# Side-chain changes in a minibinder against a PIG-L family deacetylase

The target is a PIG-L family deacetylase.

Target sequence: MKKVLVIAPHPDDETLGCGGTLLKHIANEDEVSWLIVTGMHSNLGHTDEQIDRREREIAKVKTMYGFNNVYNLKLPTTNLDTIPMQSIVAQIGTVINQLEPEIMYLPYRGDVHSDHKVVFDAVVSCSKWFRYSSVKKVLAYETLSETDFGINPDNNGFRPNVFSDITPYLEKKLDILNVFQSEMGEFPFPRSNQAVQAQARVRGVAAGCESAEAFMLLKEIL

Starting minibinder sequence: QNFDELTDEEAELLDDFVDNQLETQEQNGNAGDSKPLDNIEEGIIEMAGKDLPEAKAAFARVEAAR

Here is the predicted structure of the unmutated complex.
């Protein structure tokens, strides 16, 4: 049994990037916990109904996966770059100390969405072996609408070196994604059933299987 | 680390952090457990130190949940 923490800037990022792999961890009797960094706020224009619906969606997704713990920092969505990095690092570090995870999944920083960059930078700060000694493996996941459409057209692109066969889990990954209906659209929208399936098939080709999820291994301590 | 004072925004972040962490412990079935509460206190120290009125108020809220 391994302790796994998946970190999502927004609810659904974890499922886009590693939903099949999280289901695989659960099937292997690993303890999986979910850290959500941002949330909806009335002062950002969200209604009470939108906020309540999102909370129900989060609870449903927790149940569908079988996550052990859910942590929600409820920082203002799309505005993480206005929050002092020290505060974000402290809040994420508190969760890491509580859970003592062996494996962490975090979003890759290579997209234009400022929340993903901020979370990536904050989690990298929390990867210090002498402060977070439980953490032995750190993996960055891609998100179709965030990683592939970054404006930074450079050599810092997502370059996966770990592939997870998710063939048995692709259908349930899609079922979970569709709980967040407001985040899904019709193909060719990036967060669409067809686009998610196509990405998994392409990664499957690279991994010699029907469907895969891809990661960059950032750090491993054997 | 010693802090001189918190901005209004930093104080609100600290208050929200404590609220969200205590709510999270309740939702996860860990309300009152010492280790999660101790970790929240360490987070308060990281965000605000030990000596500011805001930090002391936050510690008192964690202690009340213990």
């Amino acid at each position: 049994m391994k302790k796994v923490l998946v970190i999502a800037p927004h609810p659904d990022d974890e499922t886009l990037g590693c939903g099949g792999t999280l289901l695989k961890h659960i099937a292997n009797e690993d303890e999986v916990s979910w850290l959500i960094v941002t949330g909806m706020h009335s002062n950002l224009g969200h209604t009470d109904e939108q906020i309540d619906r999102r909370e129900r969606e989060i609870a449903k997704v927790k149940t569908m996966y079988g996550f052990n713990n859910v942590y929600n920092l409820k920082l203002p969505t799309t505005n993480l770059d206005t929050i002092p990095m020290q505060s974000i690092v402290a809040q994420i570090g508190t969760v890491i100390n509580q859970l003592e995870p062996e494996i962490m999944y975090l979003p890759y920083r290579g997209d234009v969405h400022s929340d993903h960059k901020v979370v990536f930078d904050a989690v990298v700060s929390c990867s210090k072996w002498f402060r977070y000694s439980s953490v032995k493996k750190v993996l960055a996941y891609e998100t179709l609408s965030e990683t592939d459409f970054g404006i930074n057209p450079d050599n810092n692109g997502f370059r996966p070196n770990v592939f997870s066969d998710i063939t048995p889990y692709l259908e349930k990954k899609l079922d979970i994604l569709n709980v967040f209906q407001s985040e899904m659209g019709e193909f060719p929208f990036p967060r669409s059933n067809q686009a998610v399936q196509a990405q998994a098939r392409v990664r499957g080709v690279a991994a010699g299987c029907e469907s895969a999820e891809a990661f960059m291994l950032l750090k491993e301590i054997l | 680390q010693n802090f001189d004072e918190l901005t209004d925004e930093e104080a609100e972040l600290l208050d929200d952090f404590v609220d969200n962490q205590l709510e999270t412990q309740e939702q996860n079935g860990n309300a009152g457990d010492s280790k999660p509460l101790d970790n929240i206190e360490e987070g308060i120290i990281e965000m605000a130190g030990k000596d500011l009125p805001e930090a002391k108020a936050a510690f008192a809220r964690v202690e009340a949940a213990r």

All structures and changes in binding described here are computed predictions, not laboratory measurements.

## The first helix and its neighbors

Trial 1 makes the change Q25L in the binder's first helix, and it is predicted to boost binding. Q25 forms a hydrogen bond with target Q98, whereas L25 only grazes that residue, so the contacts do not explain the gain. In general, a hydrogen bond between flexible polar side chains can be worth little, because both partners bond readily with water when apart. The Q25L variant becomes the running best.

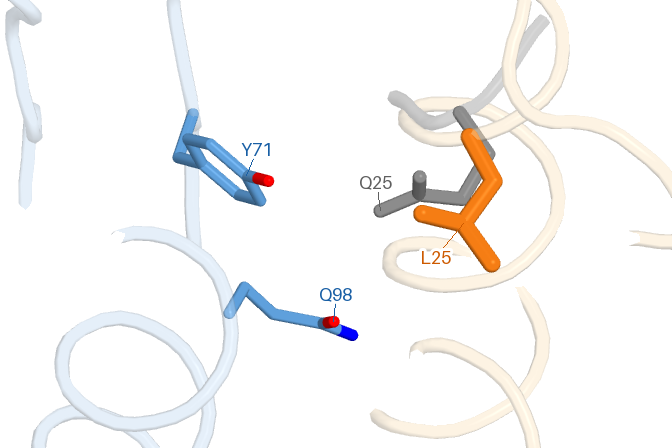
Q25L is shown near target Y71 and Q98, with the old side chain in gray, the new one in orange and the target's residues in blue. Each close-up shows one of several predicted models, with close polar atoms joined by dashes; the text follows the consensus of the predictions, so the two can differ.

Trial 2 combines E10Q and F17R, both in the first helix, and the modelled interaction gets far weaker. In the running best, binder E10 just brushes target P84, while binder F17 rests against Q91 and T94 on a target helix. With both changes, the binder can no longer be placed reliably on the target. Exchanging a well-packed aromatic ring for a charged side chain is the likelier cause, although this pair cannot separate the two effects. Neither change is kept.

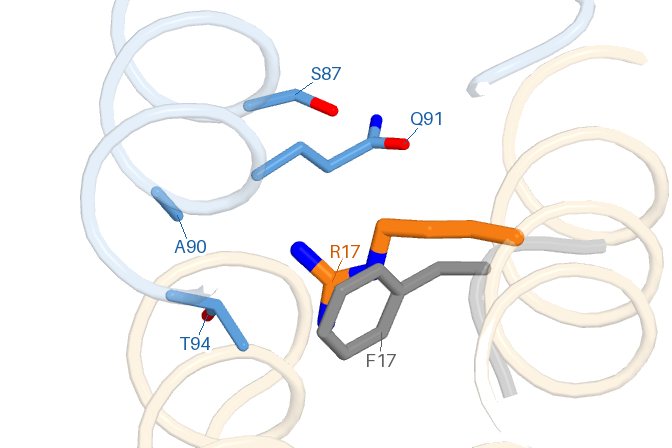
F17R is shown with target S87, A90, Q91 and T94.

Trial 3 pairs F3L, in a binder loop, with F17E, and the variant is predicted to bind far more weakly than the running best. F3 makes only glancing contact with target Q86, in contrast to the packing of F17 against target Q91 and T94. No dependable bound structure emerges for the variant. Both signs of charge at position 17 have now accompanied a large loss, which suggests that the missing ring matters more than the particular charge. The running best is unchanged.

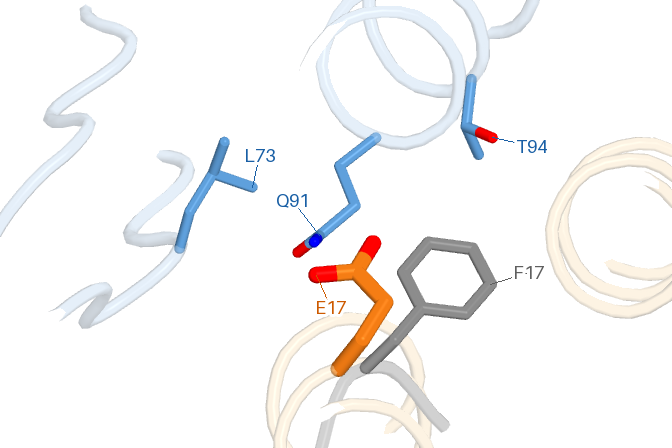
F17E is shown with target L73, Q91 and T94.

Trial 4 introduces F17N and N20L, which together are predicted to destabilize the complex severely. Binder N20 lies about one helical turn from F17 and forms a hydrogen bond with the backbone of target L73. Leucine has no polar side-chain group to make that bond, and asparagine at position 17 offers little of a ring's packing surface. The variant's position on the target is uncertain, and either change or both could be responsible. Both are discarded.

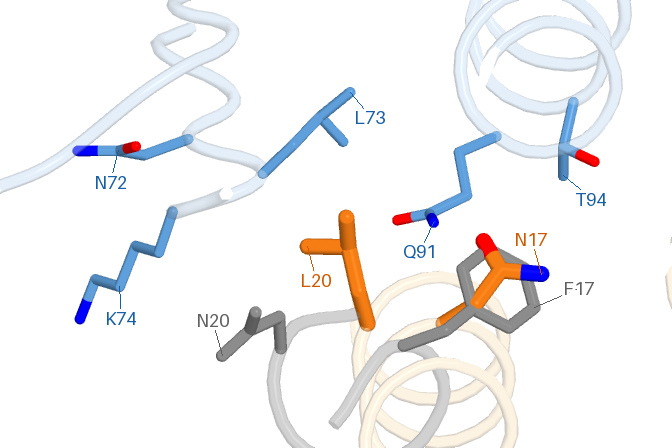
N20L and F17N are shown with target N72, L73, K74, Q91 and T94.

Trial 5 tests N20Y with L25T, and the pair is predicted to diminish binding sharply. Tyrosine puts a bulky ring where the compact amide of N20 meets the backbone of target L73. Threonine replaces a leucine that lightly touches target Q98, and its branching close to the backbone is generally less favorable in a helix. Both are plausible costs, but there is no trustworthy model of the complex to distinguish them. The running best keeps N20 and L25.

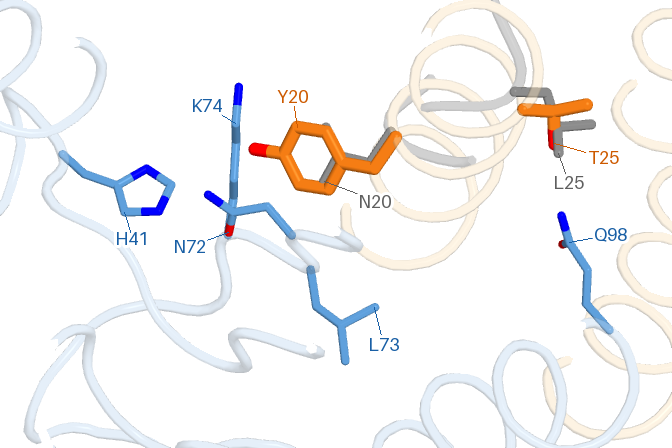
N20Y and L25T are shown with target H41, N72, L73, K74 and Q98.

Trial 6 makes one change in the first helix, L13F, and one in the second, G43S. The modelled interaction gets much weaker. Beforehand, L13 nestles against I83 in a target loop, and G43 skims target A90 and T94. Afterward, the binder has no well-defined placement. Each change enlarges a residue that faces the target, so crowding is a reasonable inference, though it cannot be assigned to either site. Neither change is carried forward.

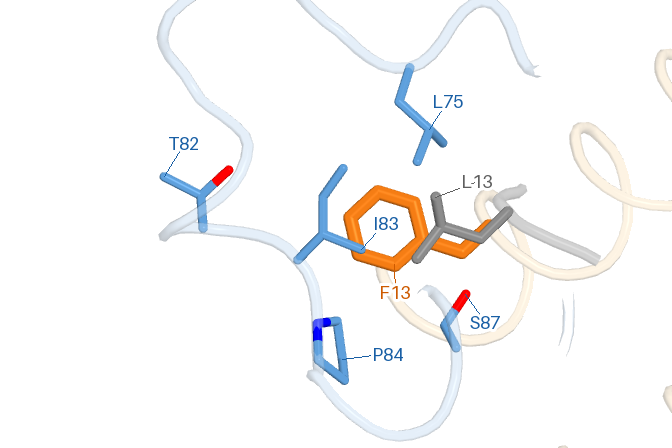
L13F is shown with target L75, T82, I83, P84 and S87.

Trial 7 makes the single change N20S, and the variant is predicted to bind more weakly. The hydrogen bond from binder N20 to the backbone of target L73 disappears, and S20 makes only marginal contact with target N72. Serine can form hydrogen bonds, but it is shorter than asparagine and probably cannot reach the same partner. A backbone group has little freedom to move toward a side chain, so length matters along with polarity. N20 stays.

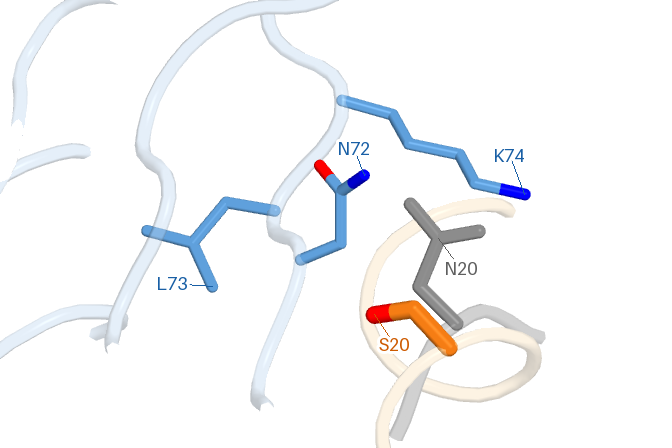
N20S is shown with target N72, L73 and K74.

Trial 8 introduces E10F, and predicted binding is essentially unchanged. Where binder E10 hardly reaches target P84, the new phenylalanine lies against it. Aromatic rings often pair well with proline, yet this added contact brings no evident benefit, and the contacts alone do not say why. A visible new contact is therefore not sufficient evidence of a better design. The running best still carries only Q25L.

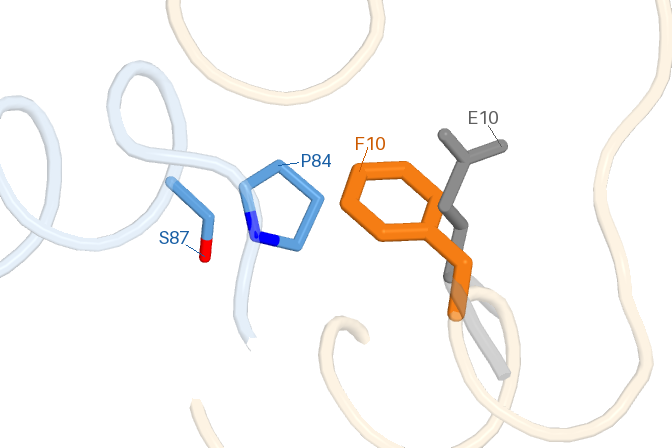
E10F is shown with target P84 and S87.

## Along the target helix from Q86 to Q98

Trial 9 places G43Q in the binder's second helix, and it is predicted to destabilize the complex greatly. G43 sits in light contact with target A90 and T94, and with glutamine there the binder finds no convincing bound arrangement. Replacing glycine usually favors a helix in isolation, but its lack of a side chain can let two helices approach closely. A shortage of room would explain this result and would also fit trial 6, where serine occupies the position. G43 is retained.

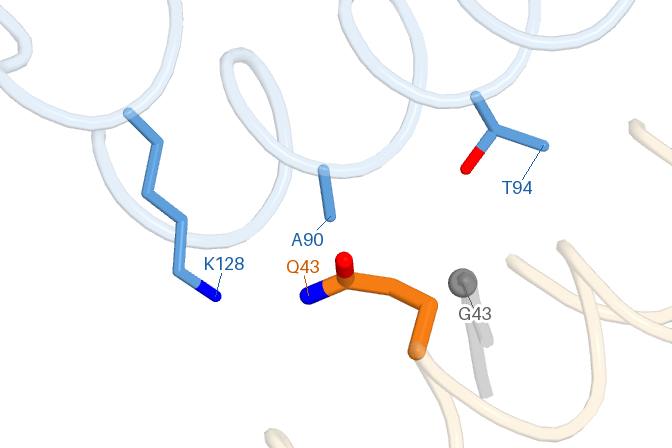
G43Q is shown with target A90, T94 and K128.

Trial 10 places Q21M in the first helix, and the modelled interaction gets stronger. Q21 lies near target L73, T94, V95 and Q98 without settling against any of them. M21 packs against target Y71 and V95, and elsewhere binder E46 gains a salt bridge with target K128. Methionine is similar to glutamine in length and flexibility but has a nonpolar end, which probably suits this aromatic and aliphatic patch better than an amide does. Q21M joins Q25L in the running best.

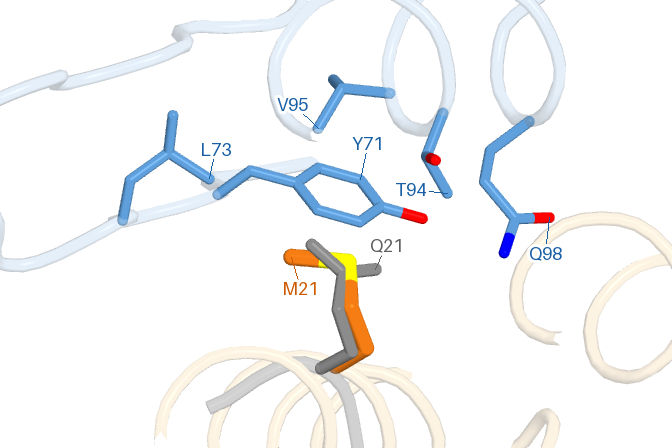
Q21M is shown with target Y71, L73, T94, V95 and Q98.

Trial 11 tests K35W in the second helix, and it is predicted to diminish binding. K35 forms a salt bridge with E100, in the target loop just beyond the helix. W35 merely brushes target N97, Q98 and E100. The likely explanation is that the large, neutral ring gives up a charge pair without finding a surface to pack against in return. The running best keeps K35.

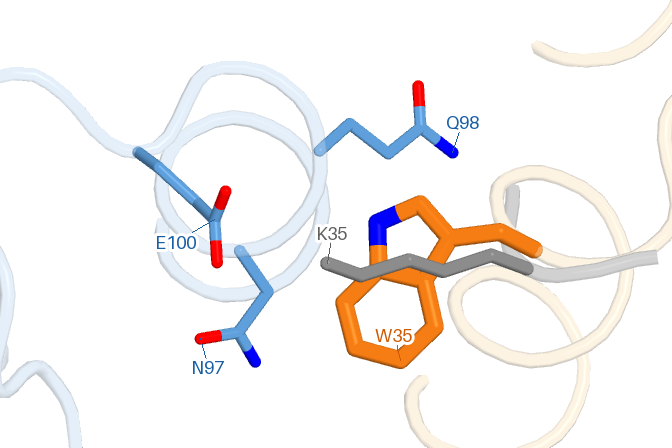
K35W is shown with target N97, Q98 and E100.

Trial 12 makes the change M47L, also in the second helix, and the variant is predicted to bind more weakly. M47 lies across target S87, A90 and Q91, whereas L47 keeps S87 and A90 but loses Q91. Elsewhere, binder N28 gains packing against target N69, and binder P36 trades its backbone hydrogen bond to target Q98 for a packing contact. Leucine preserves the nonpolar character, so the loss may reflect its shorter, branched shape. M47 stays.

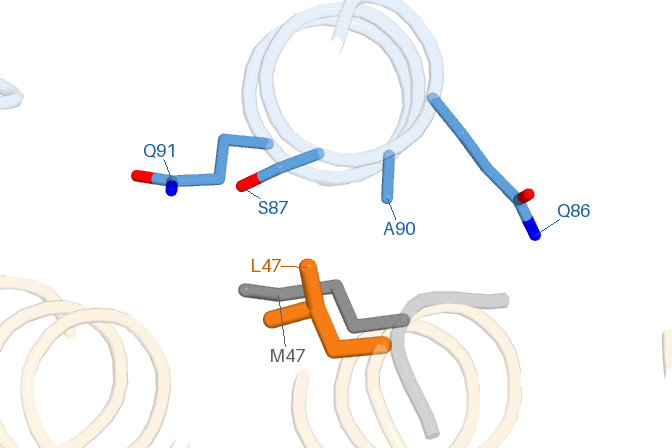
M47L is shown with target Q86, S87, A90 and Q91.

## The middle of the first helix

Trial 13 returns to position 21 with M21T, and the modelled interaction gets far weaker. The packing of M21 against target Y71 and V95 is lost, and T21 makes no consistent contact with the target. Binder M47 also loses target Q91, although binder N28 gains contact with target N69. The residues seen at position 21 suggest that both reach and chemistry count: threonine falls short, glutamine reaches the patch with a polar tip, and methionine reaches it with a nonpolar one. M21 is retained.

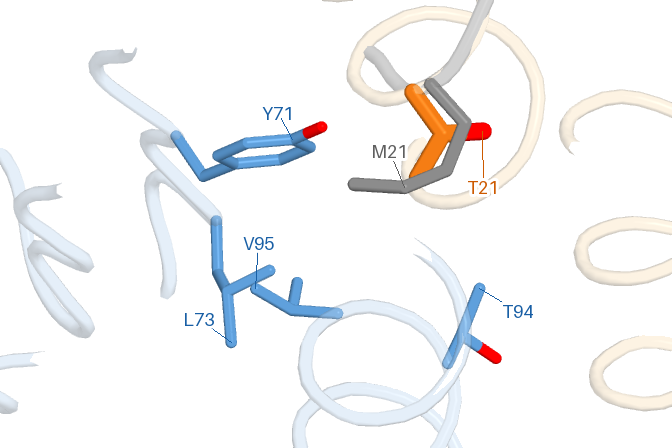
M21T is shown with target Y71, L73, T94 and V95.

Trial 14 makes the single change F17G, which is predicted to diminish binding greatly. The ring's packing against target Q91 and T94 shrinks to a faint contact with Q91. Binder M21 loses target Y71 and binder M47 loses target Q91, while binder P36 gains packing against target Q98. Unlike trials 2 to 4, this trial isolates position 17. The ring appears to help seat the surrounding interface, and glycine may additionally loosen the helix. F17 stays in the running best.

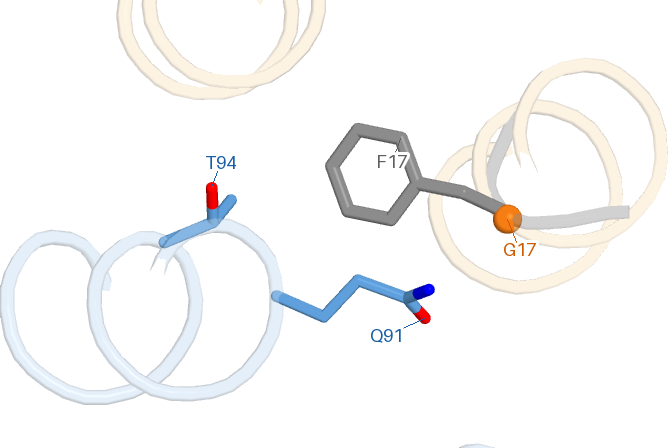
F17G is shown with target Q91 and T94.

## The contacts around target L73 and Q98

Trial 15 combines N20W in the first helix with P36T in the second, and the variant is predicted to bind much more weakly. W20 packs against target Y71 but lacks the hydrogen bond to the L73 backbone. T36 packs against target Q98 and hydrogen-bonds to it, replacing the backbone bond from P36. Binder N28 gains contact with target N69, but binder M21 loses target V95, and the salt bridge from binder E46 to target K128 breaks. Trial 7 makes N20W the stronger suspect, although P36T is not tested alone. Neither change is kept.

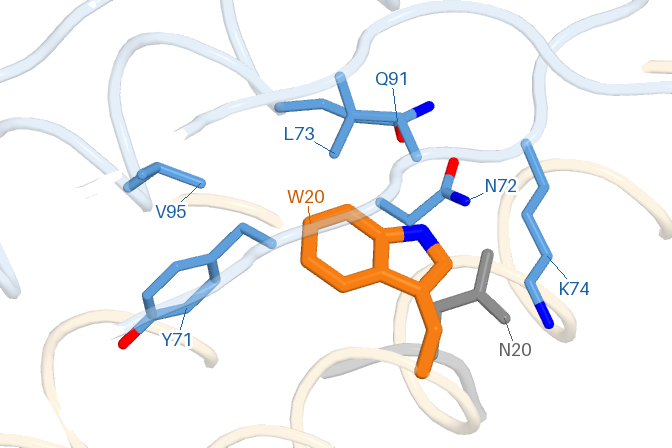
N20W is shown with target Y71, N72, L73, K74, Q91 and V95.

Trial 16 combines P36D and N39A, both in the second helix, and the pair is predicted to stabilize the complex. D36 keeps the backbone hydrogen bond to target Q98 and also packs against that residue. N39 packs against target N97 and Q98, with hydrogen bonds to Q98 and the N97 backbone, while A39 retains only the packing against Q98.

The effects spread across the interface. Binder N20 gains packing against target K74, and binder N28 gains both packing against target N69 and a hydrogen bond to the backbone of target V70. Meanwhile, binder M21, E46 and M47 lose their respective contacts with target Y71, K128 and Q91. Removing a proline and adding an alanine may both favor the helix and let the binder settle differently, but neither change can be credited alone. Both enter the running best.

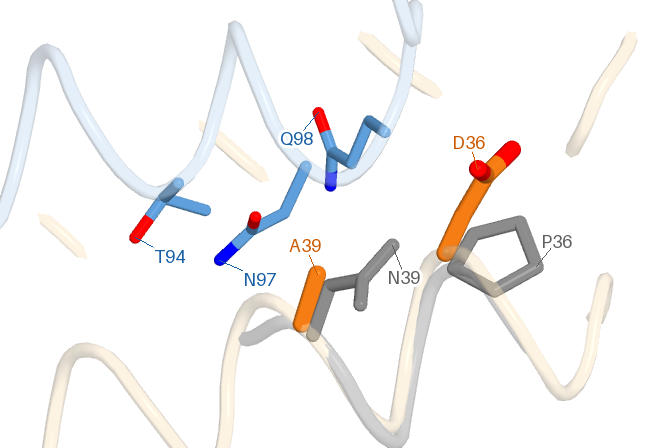
N39A and P36D are shown with target T94, N97 and Q98.

## The interface as a whole

The best design overall carries Q21M, Q25L, P36D and N39A, and it is predicted to bind far more tightly than the starting design, with a confidently modelled interface.

Its sequence is: QNFDELTDEEAELLDDFVDNMLETLEQNGNAGDSKDLDAIEEGIIEMAGKDLPEAKAAFARVEAAR

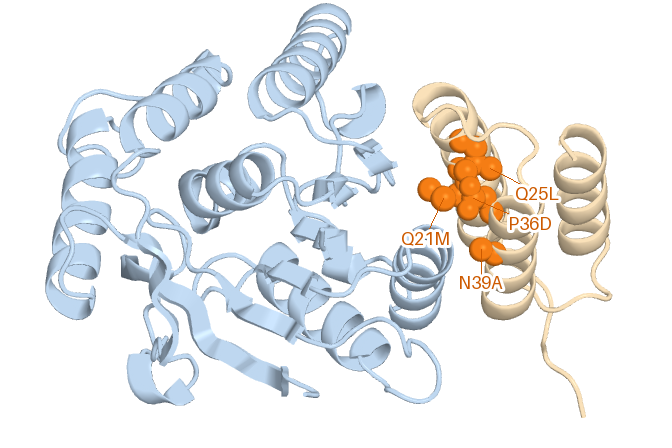
The whole final complex is shown with the target in pale blue, the binder in pale orange and the side chains that differ from the start as orange spheres.

On the binder's first helix, the predictions favor an aromatic ring at position 17 against target Q91 and T94, a long nonpolar side chain at 21 reaching target V95, and asparagine at 20 bonding to the backbone of target L73. Leucine is preferred to glutamine at 25. Binder L13 rests against target I83, although its role is never isolated. Binder E23, T24 and N28 extend the modelled interface across target K74, Y71, N69 and V70, but remain untested.

On the second helix, the predictions favor a positive charge at position 35 opposite target E100, glycine at 43, and methionine over leucine at 47 beside target S87. Aspartate at 36 and alanine at 39 are favored as a pair around target Q98. Binder E46, also untested, forms a salt bridge with target R131.

The predictions argue against removing the ring at position 17, shortening the side chain at 20 or 21, trading the charge at 35 for bulk, and crowding position 43. Large rings at 20 also look unfavorable, though they appear only in paired changes. They favor a binder whose side chains match this target in reach as well as chemistry, with nonpolar packing along the target helix and well-placed polar groups beside it.